# An antibody against a DndE family protein

The antibody Fv in this post covers a mostly helical surface of a DndE family protein from Methanomethylophilus alvi, along with a short loop between helices. The patch mixes hydrophobic side chains with lysines, an arginine and other polar groups.

Target sequence: MIDTMSSKLKLSKVATQQVDALSKVLGLKRNIICRIALGMSVNLENPPNDEKDTSGQEFNQSTIVGVDEMILTALIANQYKCRIDPDKFFSTYVRLEIVRGLDLMYKIYMRINSPTEFMKEICKLA

Starting antibody: VH: QVQLQQPGAELVKPGASVKLSCKASGYTFTDYSMHWVKQRPGRGLEWIGRINAGFNYIAYNEKFKSKATLQVDKPSSTAYMQLSSLTSEDSAVYYCARGSEKNGISLAYWGQGTTLTVSS VL: QAVVTQESALTTSPGETVTLTCRSSTGAVTDNNFANWVQEKPDHLFTGLIGGTSDRNPGVPARFSGSLIGDKAALTITGGQTEDEAIYFCALFIIDTAVFGGGTKLTVL

Folding the sequences together gives this model.
Amino acid sequence: MIDTMSSKLKLSKVATQQVDALSKVLGLKRNIICRIALGMSVNLENPPNDEKDTSGQEFNQSTIVGVDEMILTALIANQYKCRIDPDKFFSTYVRLEIVRGLDLMYKIYMRINSPTEFMKEICKLA
Amino acid sequence: QVQLQQPGAELVKPGASVKLSCKASGYTFTDYSMHWVKQRPGRGLEWIGRINAGFNYIAYNEKFKSKATLQVDKPSSTAYMQLSSLTSEDSAVYYCARGSEKNGISLAYWGQGTTLTVSS
Amino acid sequence: QAVVTQESALTTSPGETVTLTCRSSTGAVTDNNFANWVQEKPDHLFTGLIGGTSDRNPGVPARFSGSLIGDKAALTITGGQTEDEAIYFCALFIIDTAVFGGGTKLTVL
């Protein structure tokens, strides 16, 4: 695929395991879990750390971002305190946010074993 | 107060199956995972797996996937572990354990253990 | 499979501070391993002390603390008591599986 390579992202193997576990626990599709993870991560003050492993699950932009590209770009740019490269929006910037967000969700799940308390904590962070 | 009650002993024949129980009280059963741990004499501890009735989620140690089956009965607040195709290697003390209120994957509260003896 | 390594034995004295460590063969121990510390006293009396690296379980004395030191999980007993003589196991969650260390026999003389 020469065109629209920026419209795909690939998670790390660890993030793929996390989204699979969370999907099973919550009874939600993987793309829905990733959308929650994205929302949690973009609300944080600092940008996510780099992640070089891209050998996991692939997602298309249409299933994750939908119509929110403008607002997500602004939120991510605010974290970096600069303009972000629009050609890397989904494949790099959104990917890193999802990886961080999945890790946060997974840590919450692993610490809070009550379904009710888990959902309360997720709502606070998103 | 959290209490986890286990039978003291089980005696079974090789090749049979056994269903070990852990009756929980003093908390909302479906809010926590129940962990299962194996201890053989002179050896350390081995984590077998966990089950969360509220999330319908079970995680197994890969070593025990073909040996153990975790189940719950919500009305009786009882967790079960079935061990199949028993051999002398399965003779051990088996514990159930629950996490703390703050950290559900912690091993905060322990049952007294069931001593399983596999003998012909 | 991961191997979790602890000191086999340590000796301390009443009032002294002692630190037990827990190392993973798969890499540095982090908060994502949710390190647990469990105490075994005679007659198979198990008590969970610490979970999630540093979260003290209800009723556990304040002299027990958990942390990360370098690449290892650590249990520190500040001002050890004679009743702290026991075997201490660590457990690390690696992805969705827990692995116990071999246990540390703590002697208080």
């Amino acid at each position: 695929m020469i065109d629209t390579m920026s419209s795909k992202l690939k998670l790390s193997k660890v993030a793929t395991q996390q989204v699979d576990a969370l999907s099973k626990v919550l009874g939600l599709k993987r793309n829905i879990i990733c959308r929650i993870a994205l929302g949690m991560s973009v609300n944080l003050e600092n940008p996510p750390n780099d992640e070089k492993d891209t050998s996991g699950q692939e997602f298309n932009q249409s299933t994750i971002v939908g119509v929110d590209e403008m607002i997500l770009t602004a939120l991510i740019a605010n974290q970096y305190k600069c303009r972000i490269d629009p050609d890397k929006f989904f494949s790099t910037y959104v990917r890193l946010e999802i990886v961080r967000g999945l890790d946060l969700m997974y840590k919450i799940y692993m610490r809070i074993n009550s379904p009710t308390e888990f959902m309360k904590e997720i709502c606070k962070l998103a | 107060q959290v209490q986890l009650q286990q039978p003291g002993a089980e005696l079974v024949k090789p090749g049979a199956s056994v269903k070990l129980s852990c009756k929980a009280s003093g908390y909302t059963f479906t809010d926590y995972s129940m962990h299962w741990v194996k201890q053989r004499p002179g050896r350390g501890l081995e984590w077998i797996g966990r089950i969360n009735a509220g999330f319908n989620y079970i995680a197994y140690n890969e070593k025990f996937k073909s040996k153990a089956t975790l189940q719950v009965d919500k009305p009786s607040s009882t967790a079960y572990m079935q061990l199949s195709s028993l051999t002398s290697e399965d003779s051990a003390v088996y514990y159930c354990a629950r996490g703390s209120e703050k950290n559900g994957i912690s091993l905060a509260y322990w049952g007294q253990g069931t001593t399983l003896t596999v003998s012909s | 499979q991961a191997v979790v390594t602890q000191e086999s034995a340590l000796t301390t004295s009443p009032g002294e501070t002692v630190t037990l460590t827990c190392r993973s063969s798969t890499g540095a121990v982090t908060d994502n391993n949710f390190a647990n510390w469990v105490q075994e006293k005679p007659d198979h009396l198990f008590t969970g002390l610490i979970g999630g690296t540093s979260d003290r379980n209800p009723g556990v004395p304040a002299r027990f603390s958990g942390s990360l030191i370098g690449d290892k999980a650590a249990l520190t007993i500040t001002g050890g008591q004679t009743e702290d003589e026991a075997i201490y196991f660590c457990a690390l969650f690696i992805i969705d599986t827990a692995v116990f260390g071999g246990g540390t026999k703590l002697t208080v003389l």

Every structure and binding effect here comes from computation, not measurement. H: and L: mark the antibody's heavy and light chains, and residues without a prefix belong to the target. Numbering runs sequentially along each chain rather than following an antibody scheme. Each candidate carries one substitution and is compared with the reference, the best design so far.

1. Does H:G104D weaken or strengthen the antibody's association with the target? It is predicted to weaken it. This CDR-H3 glycine makes a backbone-to-backbone hydrogen bond with R111, and the aspartate candidate has no reliably modelled pose. A backbone this close to the target may leave little room for a side chain, even an acidic one beside an arginine. Glycine stays.

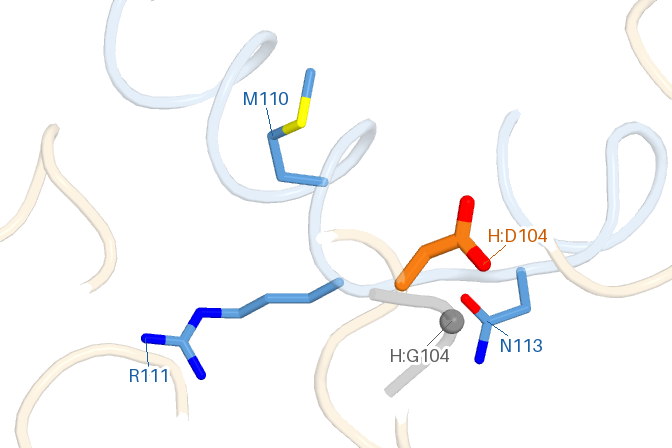
H:G104D near M110, R111 and N113, with the old residue in gray, the new side chain in orange and target residues in blue. In every panel, a dashed line is a polar contact in that particular model; only those that persist from model to model count as bonds in the text.

2. Is H:N103Y a gain or a loss for binding? Seemingly a large gain, by prediction. The CDR-H3 asparagine only grazes M110 and R111, whereas tyrosine rests against R111. The H:G104 backbone also gains a hydrogen bond to N113, while H:R50 loses contact with M110, L:F34 leaves R111, and the L:D55 salt bridge to R111 breaks. With so much shifting, the benefit need not come from the ring's own contact. This candidate becomes the reference.

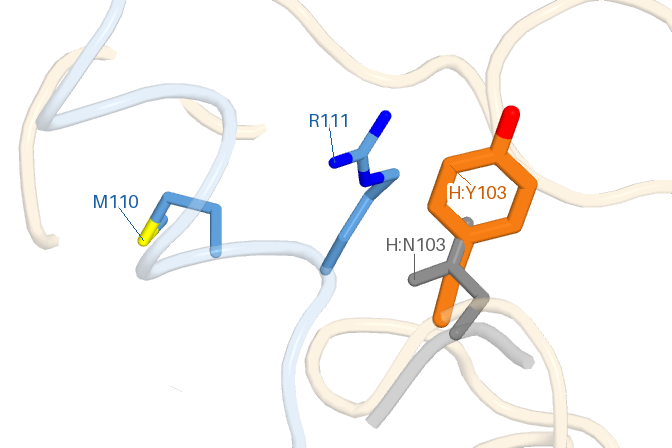
H:N103Y beside target residues M110 and R111.

3. Should H:Y57W be a priority when choosing binders to make? No, predicted binding falls sharply. The CDR-H2 tyrosine lies against K24 and V25, and with tryptophan the antibody cannot be placed with confidence. The larger double ring may fit this stretch of helix poorly, so tyrosine is kept.

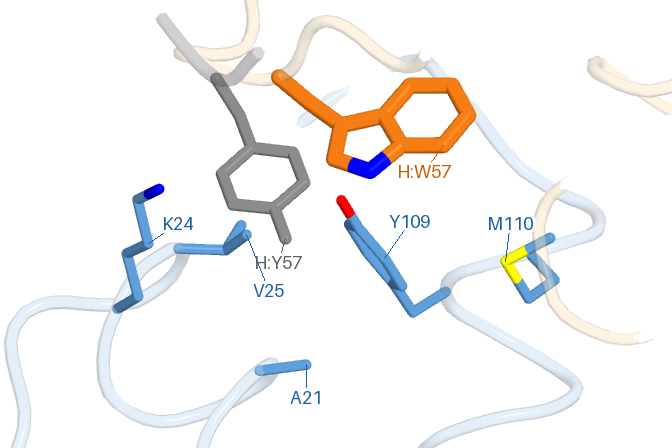
H:Y57W with target residues including A21, K24 and V25.

4. Does H:K102T loosen or tighten the association? It is expected to tighten it considerably. Lysine and threonine alike barely reach R111 from this CDR-H3 position. Elsewhere, H:D31 gains packing and a hydrogen bond with S114, and H:S33 gains a hydrogen bond to N113 as H:G104 loses its own. The effect may be indirect, through loop shape or less positive charge near a basic surface. This is the new reference.

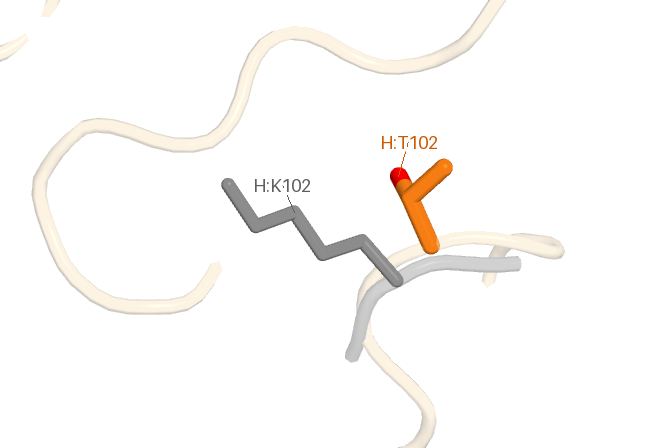
H:K102T, with no target residue close enough to draw.

5. Would L:F34E count as a gain or a loss? A large loss, it seems from the modelling. The CDR-L1 phenylalanine contacts Y106, K107 and M110, and the glutamate candidate yields no trustworthy pose. A carboxylate is probably a poor replacement for a ring against these largely nonpolar side chains, despite the lysine's charged tip. The reference stands.

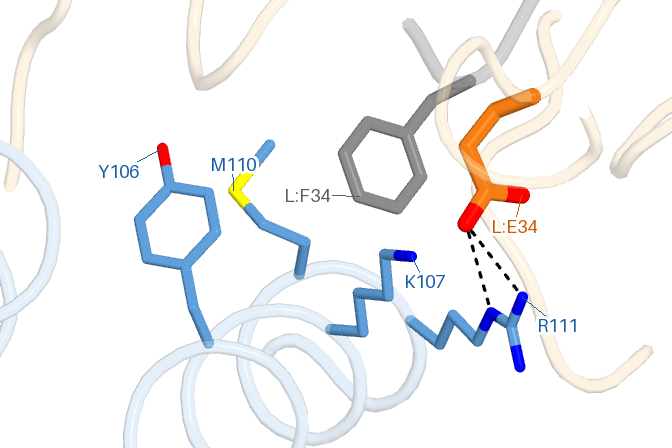
L:F34E among target residues Y106, K107, M110 and R111.

6. Is H:F55S worth prioritizing? No, computed binding drops steeply. This CDR-H2 phenylalanine nestles among V25, L26, Y109, N113, S114, P115 and F118. The serine candidate's placement is uncertain, but so small and polar a side chain would presumably leave this mostly hydrophobic pocket unfilled. It is set aside.

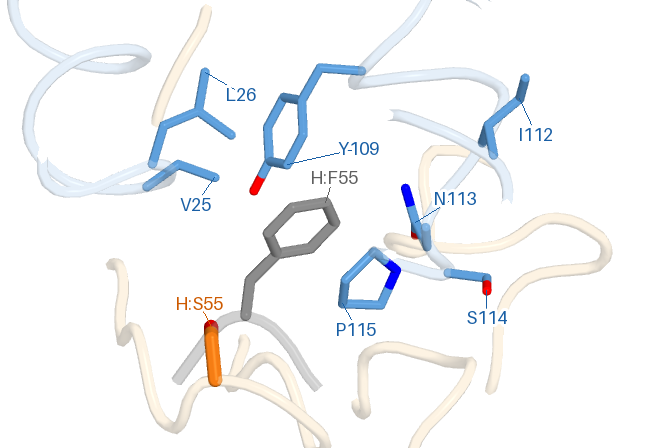
H:F55S laid onto the earlier design's pose, with target residues including V25, L26, Y109 and P115.

7. Does L:D31M weaken or strengthen binding? It weakens it greatly in the prediction. The CDR-L1 aspartate only brushes K107, and no dependable pose emerges with methionine. So slight a contact hardly explains the result, although opposite charges can attract without touching. Aspartate remains.

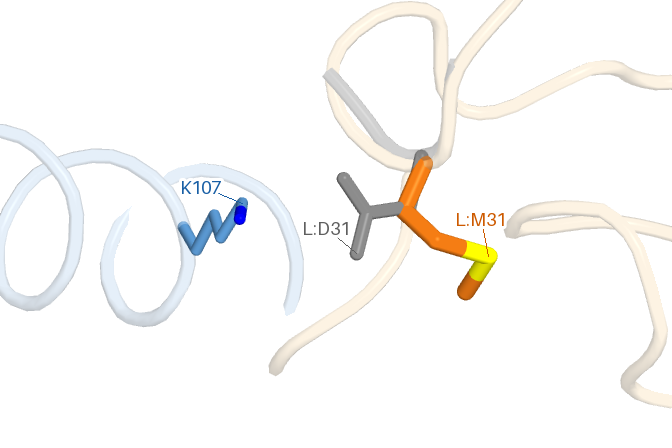
L:D31M laid onto the earlier design's pose, near target residue K107.

8. Is H:I105L a gain or a loss? Apparently a loss in modelled binding. Both CDR-H3 residues lean on M110 and share a backbone hydrogen bond with it, and leucine also reaches Y109 and N113. The contacts do not account for the decline, but isoleucine's branch near the backbone may support the loop better. Isoleucine is retained.

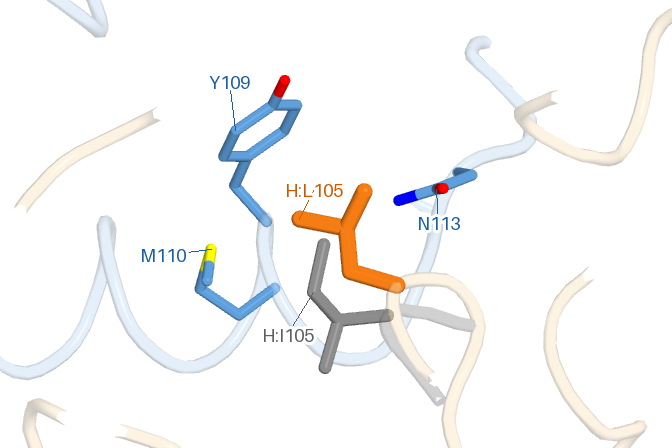
H:I105L beside target residues Y109, M110 and N113.

9. Should L:N32Q move up the queue? There is no particular reason, as predicted binding is about the same. Both amides hydrogen-bond to D103 from CDR-L1, and the longer glutamine also packs against it. The shared bond may matter more than the added contact. The reference keeps asparagine.

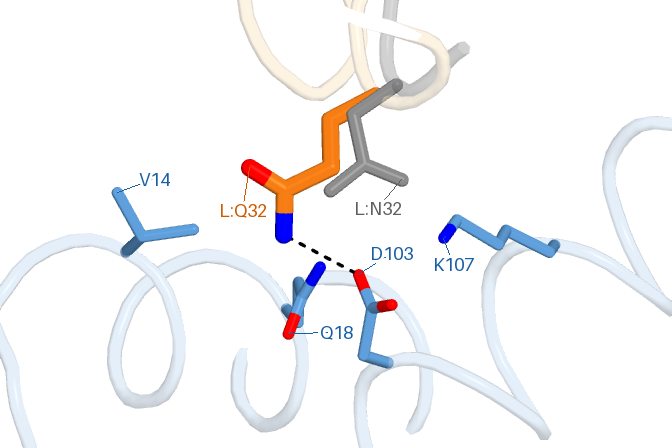
L:N32Q with target residues V14, Q18, D103 and K107.

10. Does H:F55I make the association weaker or stronger? Far weaker, as computed. Phenylalanine's broad contact with the pocket around V25, Y109 and P115 gives way to an uncertain pose. Since serine also fares badly, the pocket seems to need the size and flat shape of the ring, beyond hydrophobicity alone. Phenylalanine stays.

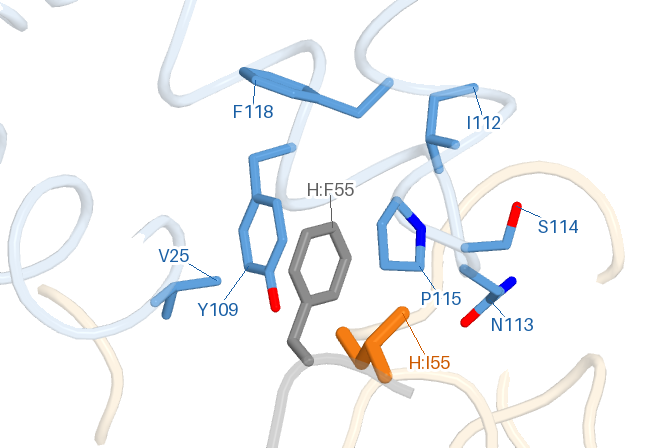
H:F55I with target residues including V25, Y109, P115 and F118.

11. Does H:Y103Q amount to a gain or a loss? Seemingly neither, as the prediction is a wash. Tyrosine lies against M110 and R111 in the current reference, while glutamine scarcely touches them. The ring therefore looks dispensable, at least with H:T102 present, and packing alone does not explain its earlier advantage over asparagine. Tyrosine carries forward.

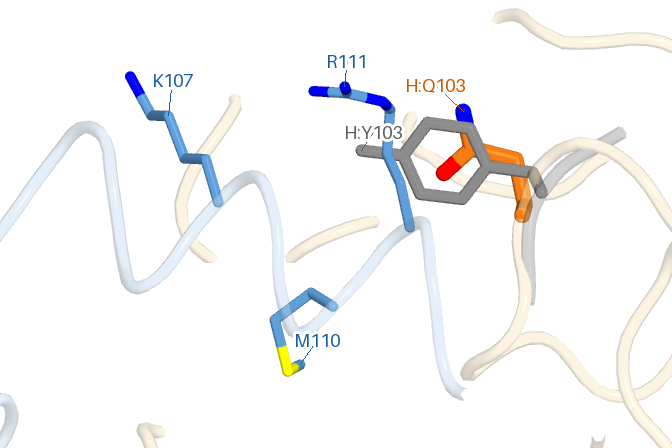
H:Y103Q near target residues K107, M110 and R111.

12. Does H:G104P deserve priority? No, expected binding falls a long way. Proline contacts R111 and N113 but lacks glycine's backbone bond to R111. New hydrogen bonds link H:N52 to N113 and H:Y103 to R111, while H:D31 loses S114 and H:F55 loses L26. Together with the aspartate result, this suggests that the loop depends on glycine's small size or flexibility. The reference is unchanged.

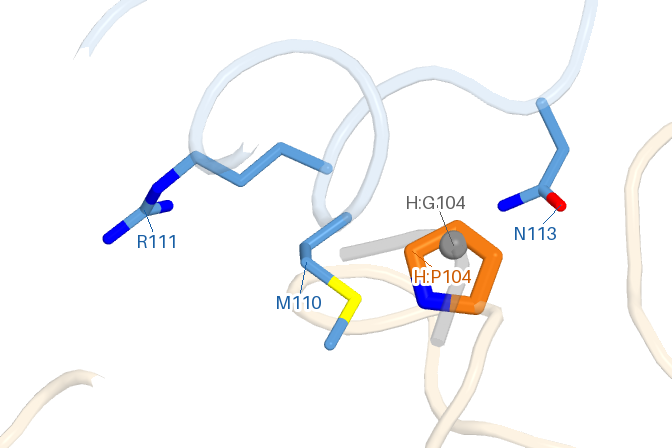
H:G104P beside target residues M110, R111 and N113.

13. Does L:N32Y weaken or strengthen the association? It is predicted to weaken it severely. Asparagine hydrogen-bonds to D103, and the tyrosine candidate finds no convincing pose. Given that glutamine is tolerated, this site probably accommodates a slim amide more easily than a bulky ring. Asparagine stays.

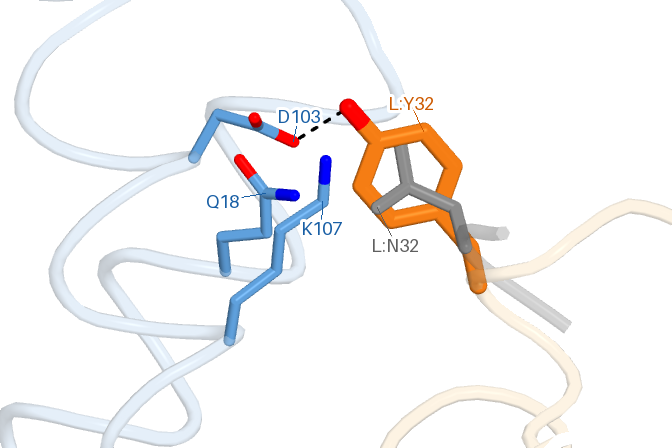
L:N32Y near target residues Q18, D103 and K107.

14. Is H:N52D a gain or a loss for binding? Seemingly a gain, by the calculations. The CDR-H2 asparagine hydrogen-bonds to the N113 backbone, whereas aspartate bonds to Y109 and N113 and packs against the latter. H:R50 gains a hydrogen bond to Y109, H:I105 gains packing there, and H:G104 adds a backbone bond with M110, although H:S33 loses a bond to N113. The richer network around Y109 plausibly explains the improvement, and the substitution is kept.

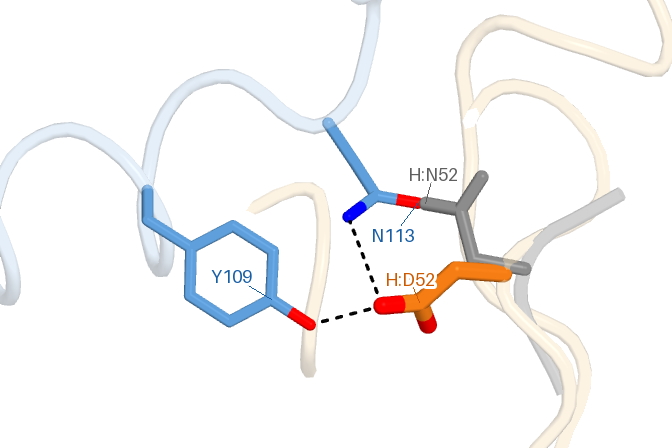
H:N52D with target residues Y109 and N113.

The best design combines H:N103Y, H:K102T and H:N52D. It is predicted to bind far better than the starting antibody, with a confidently modelled interface.

Final antibody: VH: QVQLQQPGAELVKPGASVKLSCKASGYTFTDYSMHWVKQRPGRGLEWIGRIDAGFNYIAYNEKFKSKATLQVDKPSSTAYMQLSSLTSEDSAVYYCARGSETYGISLAYWGQGTTLTVSS VL: QAVVTQESALTTSPGETVTLTCRSSTGAVTDNNFANWVQEKPDHLFTGLIGGTSDRNPGVPARFSGSLIGDKAALTITGGQTEDEAIYFCALFIIDTAVFGGGTKLTVL

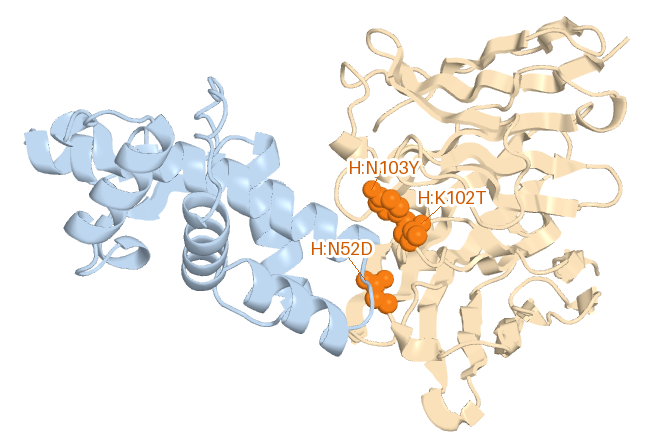
The final complex, with the target in pale blue, the antibody in pale orange and side chains that differ from the start as orange spheres.

On this target, the predictions favor aromatic side chains on the nonpolar patches: H:F55 in the pocket around V25, Y109 and P115, H:Y57 against K24 and V25, and L:F34 against Y106, K107 and M110. In CDR-H3 they favor H:G104 and H:I105, which pair with the target's backbone at M110 and R111, along with threonine over lysine at H:102 and tyrosine or glutamine at H:103.

Around that core, they favor aspartate at H:52 for Y109 and N113, an amide at L:32 for D103, and aspartate at L:31, which forms a salt bridge with K107 in the final model. They argue against replacing the H:F55 or L:F34 rings, enlarging H:Y57, substituting H:G104, removing the charge at L:31 or putting a bulky ring at L:32.